The target was a bacterial 2OG-Fe(II) oxygenase, possibly a single domain of it.

Target sequence: MKQMSLFDEPTAVLPVNYYPEFLTLTEADALYQHCQQLQWQQNQIRMLGKTMPVPRLECIYGDEGCDYLYSKSVLLKPLPWTSSLAQLRQRITDMTGYSFRIVIGNQYRSGQDSIGWHNDSEASMGFNPAIASISLGSMRKFQIKPIGSKSTDFWLEHGSLLVMHPGCQSTHLHQVPKTNKVVSTRINLTFRPHIGGKR

Starting minibinder: SVPFENMSLDEIAAYLKSKGVKLKSVEPGYIYMEFLKPGEDPDSDDDDEDRDWVLIMVDADGNITVKMSDGPNINMDLVRALVEANQ

All structures and outcomes here came from a prediction model, not from measurement, and real binding may differ.

Trial 1 made N86R in the binder's second helix, where Asn86 grazed target Met47 and Leu48. Predicted binding was essentially unchanged, and the starting design remained the parent, the best design so far. The arginine only brushed Leu48, probably too lightly to matter.

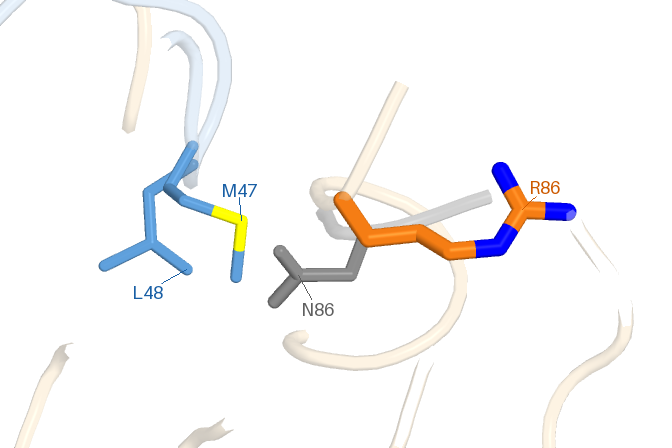
N86R beside target Met47 and Leu48, with the old side chain gray, the new one orange and target residues blue. Dashes in these pictures mark polar contacts in a single prediction; the discussion ignores those that don't recur across predictions.

Trial 2 combined F4N+E27L+D61L+A85R. Binder Phe4 and Ala85 lay against target Leu48, Glu27 formed a salt bridge with target Arg56, and Asp61 had no steady partner. The variant ranked worse and could not be placed reliably. Losing the salt bridge or the hydrophobic cover on Leu48 may have contributed.

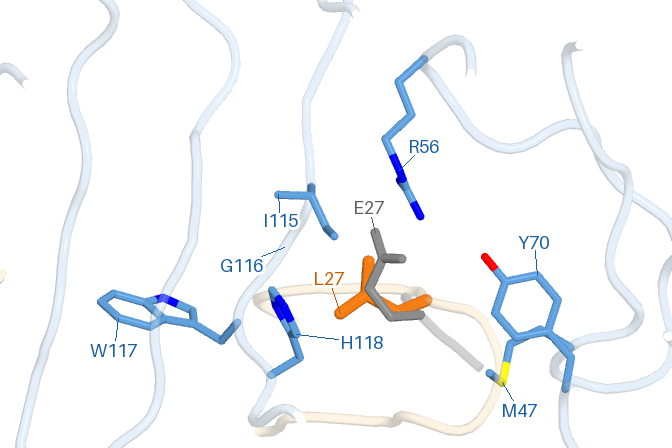
E27L with target Arg56, Gly116 and His118.

In trial 3, D50V+L82V changed a loop aspartate that skimmed target Lys150 and a helix leucine resting on target Leu48. The modelled interaction got stronger, and this became the parent. Both valines made only light contact, but binder Tyr32 gained packing against target Ile147 and a hydrogen bond to the Gly148 backbone, suggesting an indirect benefit.

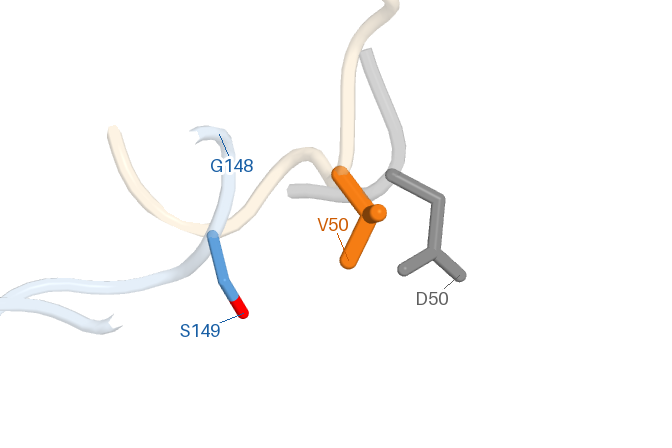
D50V near target Gly148 and Ser149, with the old binder laid onto the new pose.

Trial 4 tested E27Q+G39D+V50Q+R51Y. Binder Glu27, on the first strand, held target Arg56 and the Gly116 backbone. In the binder's loop, Gly39 was free, Val50 grazed target Gly148 and Ser149, and Arg51 bonded backbone to backbone with Gly148. Predicted binding was reduced. Tyr51 kept that bond, while Gln27 made only faint contacts, pointing to the lost charge as a likely cause.

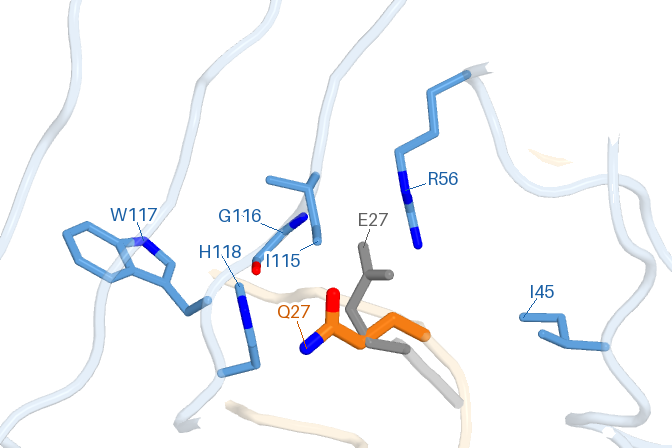
E27Q among target Arg56, Gly116 and His118.

Trial 5 made R51H alone, at the loop position bonded to target Gly148. The design ranked far better and became the parent. The backbone bond survived and the pose shifted: binder Glu27 gained a hydrogen bond to target Ser114, and binder Pro28 reached target Met52 and Pro55. The histidine's own contacts did not explain the gain.

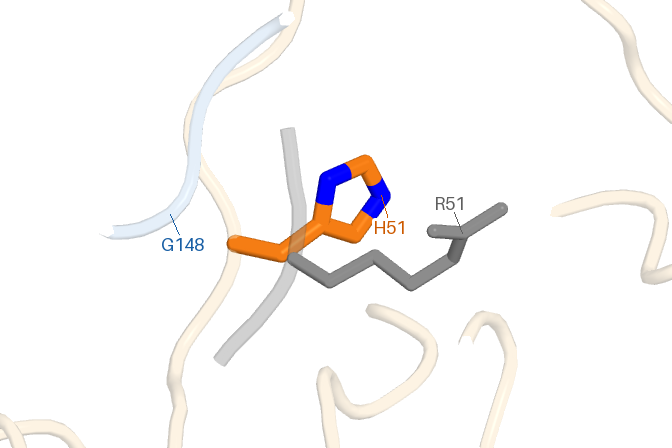
R51H next to target Gly148.

In trial 6, V26I enlarged a strand residue that just reached target Met47. The variant was predicted to bind more weakly. Ile26 sat more fully against the methionine, but the binder moved and gave up its contacts with target Ser114 and Pro55, which may have outweighed the added packing.

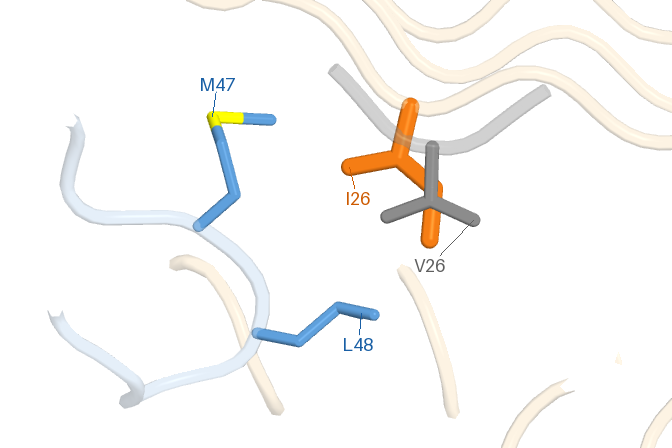
V26I by target Met47 and Leu48, with the old binder superposed on the new pose.

Trial 7 introduced P28V+H51N+W53D+A60S. Binder Pro28 touched target Ile45, Met52 and Pro55; binder His51 and Trp53 held the target's Ile147–Gly148 loop; and binder Ala60 met target Tyr70 and Val74. The set was expected to hurt greatly, and no dependable pose emerged. Trading nonpolar packing for polar groups, especially tryptophan for aspartate, was a plausible but unisolated cause.

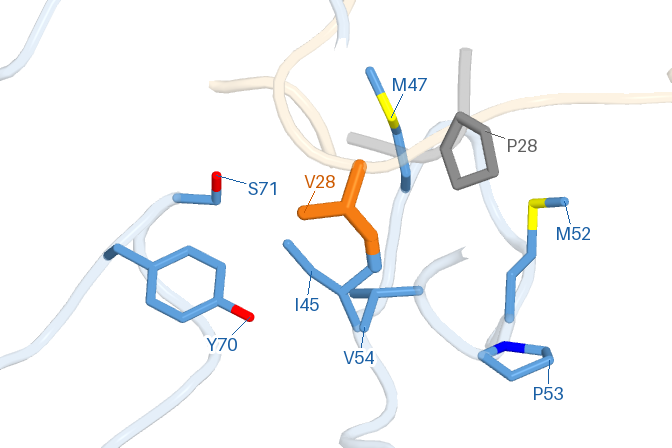
P28V with target Ile45, Met52 and Tyr70.

Trial 8 made Y30Q+S44D. Binder Tyr30, on the second strand, covered target Ile115, Gly116 and His118, while Ser44 had no lasting contact. The variant ranked about level and was not kept. Gln30 stayed on His118 and hydrogen-bonded to target Asn119 and Ser121 in a shifted pose, perhaps an even trade for the ring's packing.

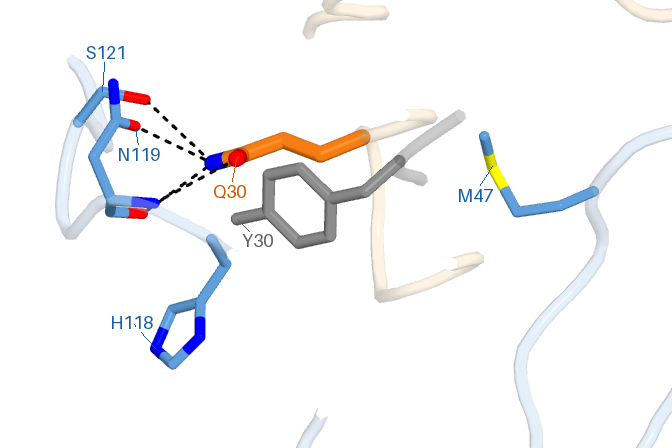
Y30Q by target His118, Asn119 and Ser121, with the old binder overlaid on the new pose.

Trial 9, A60D, replaced the loop alanine lying against target Tyr70 and Val74. Predicted binding was sharply reduced. The binder moved, and Asp60 met target Leu69 instead. A carboxylate is costly to strip of water, so it probably suited this largely nonpolar patch poorly.

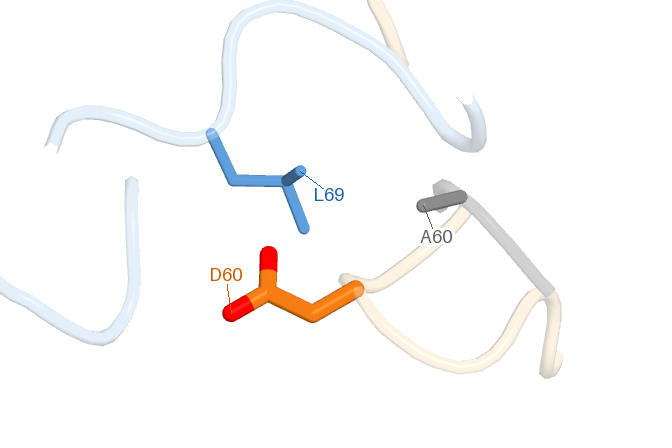
A60D beside target Leu69, with the old binder laid onto the new pose.

Trial 10 tested I12L+P28K+E49Q+V58A. Binder Ile12, Pro28 and Val58 contacted hydrophobic target residues, including Leu48, Ile45 and Met47 respectively, and Glu49 skimmed target Gly148 and Ser149. The modelled interaction weakened. In an altered pose, Lys28 formed salt bridges with target Asp120 and Glu122 but approached the like charge of Arg192, while Ala58 lost Met47. Repulsion and lost packing may have outweighed the new bridges.

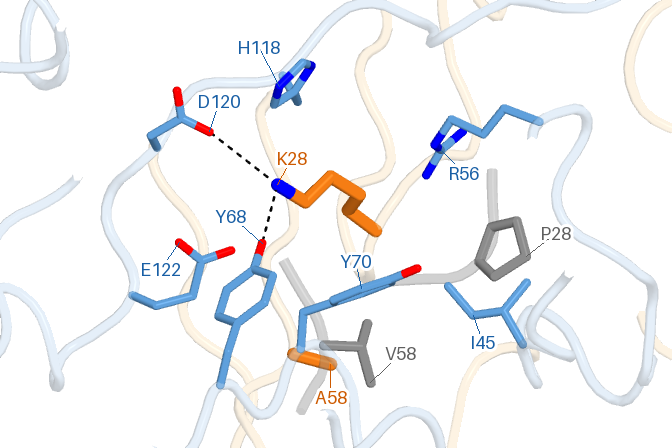
P28K+V58A with target Tyr70, Asp120 and Glu122, the old binder superposed on the new pose.

Trial 11 combined E5W+W53L+G62Q+K67S. Binder Trp53 lay across target Ile147 and Gly148, Lys67 hydrogen-bonded to target Asn119 and Ser121, and binder Glu5 and Gly62 made glancing contacts. The result ranked far worse. The pose changed, Leu53 kept only Ile147, and Ser67 lost both partners. These losses probably mattered more than the new contacts of Trp5 and Gln62 with target Lys50 and Lys72.

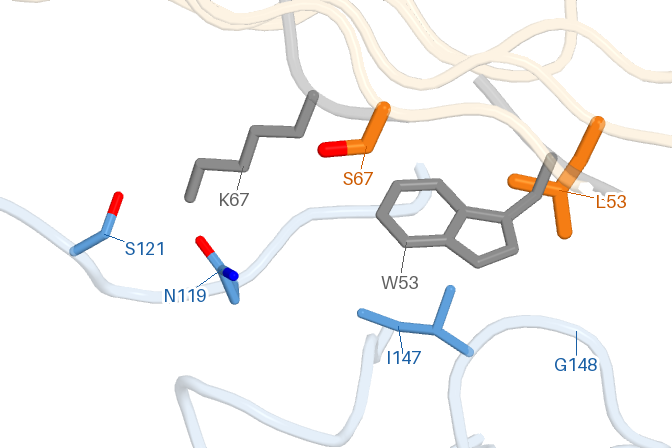
W53L+K67S with target Asn119, Ser121, Ile147 and Gly148.

In trial 12, E5Y+G62W put aromatic rings where binder Glu5 brushed target Leu48 and Lys50 and Gly62 brushed target Arg46. The pair was expected to hurt. Tyr5 made a backbone hydrogen bond to Lys50 and Trp62 leaned on Arg46, but binder Asp59 lost its backbone bond to that arginine, possibly through crowding.

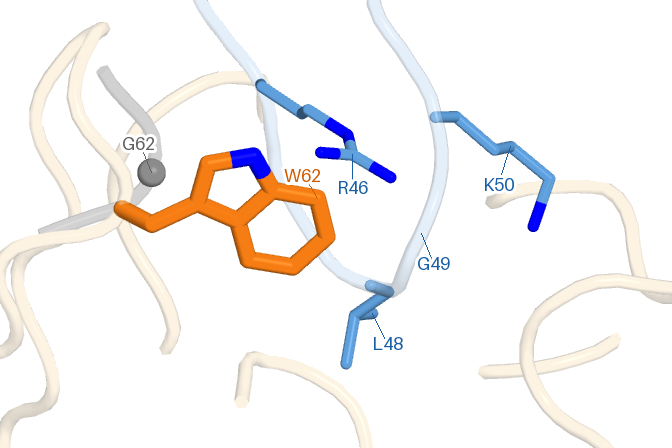
G62W near target Arg46 and Leu48.

Trial 13 made V26I+Y30Q+V50E+H51R. Binder Val26 and Val50 lightly touched target Met47 and Ser149 respectively, Tyr30 rested on target His118 and its neighbours, and His51 bonded to target Gly148. The design was predicted to bind more tightly and became the parent. In a shifted pose, Ile26 pressed against Met47, Glu50 met Ser149, Arg51 kept the backbone bond, and Gln30 hydrogen-bonded to target Asn119 and Ser121. Since Ile26 and Arg51 had each been the poorer choice in single comparisons, their effects probably depended on the accompanying substitutions.

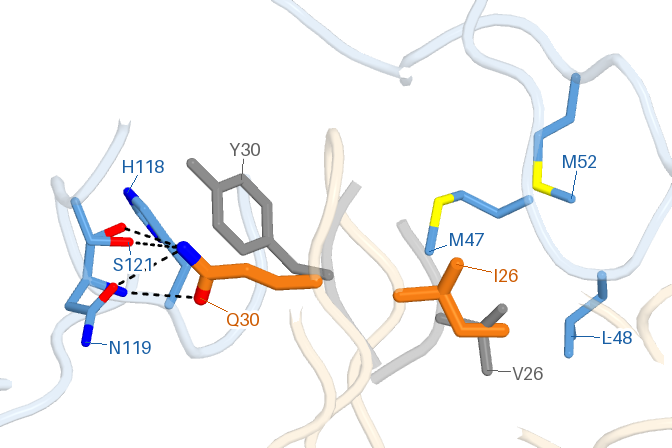
Y30Q+V26I with target Met47, His118, Asn119 and Ser121, the old binder overlaid on the new pose.

Trial 14, Y32I, changed a second-strand tyrosine that spanned target Trp117, Lys145, Ile147 and Leu173 and hydrogen-bonded to the Gly148 backbone. The modelled interaction became much weaker. Isoleucine retained only Trp117 and Leu173, suggesting that the site needed the ring's reach, its hydroxyl or both.

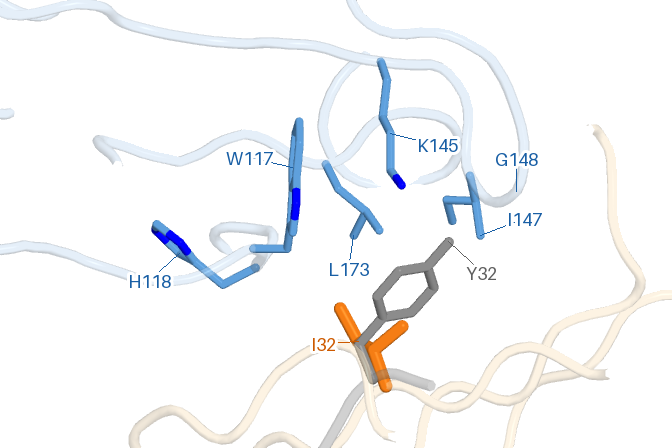
Y32I among target Trp117, Lys145, Ile147 and Leu173.

Trial 15 made S25V+I26M on the first strand. Binder Ser25 nestled against target Gly116 and Trp117, hydrogen-bonding to the latter's backbone, and Ile26 touched target Met47. Predicted binding was greatly reduced. Met26 still reached Met47, but Val25 lost Gly116 and the hydrogen bond. The missing hydroxyl was the likelier cause, although it was not tested alone.

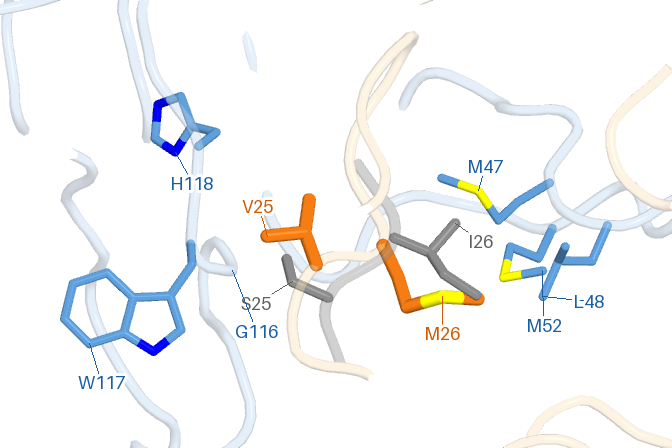
S25V+I26M with target Met47, Gly116 and Trp117.

In trial 16, L23E+E50L replaced a strand leucine on target Trp117 and the loop glutamate on target Ser149. The ranking hardly moved, so the parent stayed. Glu23 lost steady contact while Leu50 kept Ser149, and binder Tyr32 switched its hydrogen bond from target Gly148 to Lys145. Neither replaced side chain appeared essential.

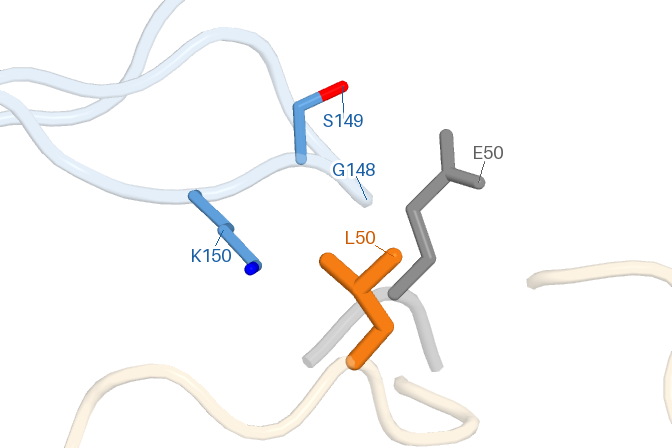
E50L beside target Gly148, Ser149 and Lys150.

The best design overall came from trial 13. It carried V26I+Y30Q+D50E+L82V relative to the start, ranked far better than it, and had a confidently predicted interface.

Final sequence: SVPFENMSLDEIAAYLKSKGVKLKSIEPGQIYMEFLKPGEDPDSDDDDEERDWVLIMVDADGNITVKMSDGPNINMDLVRAVVEANQ

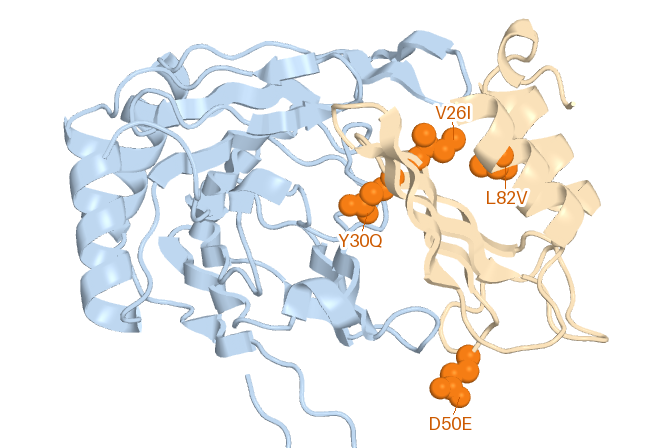
The final complex, with the target pale blue, the binder pale orange and side chains that differ from the start as orange spheres.

The predictions favored a binder that combined hydrogen bonds to the target's backbone with aromatic packing. The clearest case was binder Tyr32, bridging target Trp117 and the Ile147–Gly148 loop. Combined substitutions also supported a small hydroxyl side chain at binder position 25 for the Trp117 backbone, a glutamate at 27 for target Arg56, a proline at 28 against target Ile45, and a tryptophan at 53 over Ile147. Binder Phe4, Ile12, Ile26, Ile31 and Ala85 gave target Met47 and Leu48 nonpolar cover, and position 60 did much better with alanine than aspartate. Position 30 accepted tyrosine or glutamine, and positions 23, 50 and 86 tolerated change.

The predictions disfavored an acid at 60 and loss of the tyrosine at 32, along with variants that neutralized Glu27, shrank Trp53, removed the Ser25 hydroxyl or added bulk at 5 and 62. Preferences at 26 and 51 appeared to depend on context, so those positions were best judged in combination.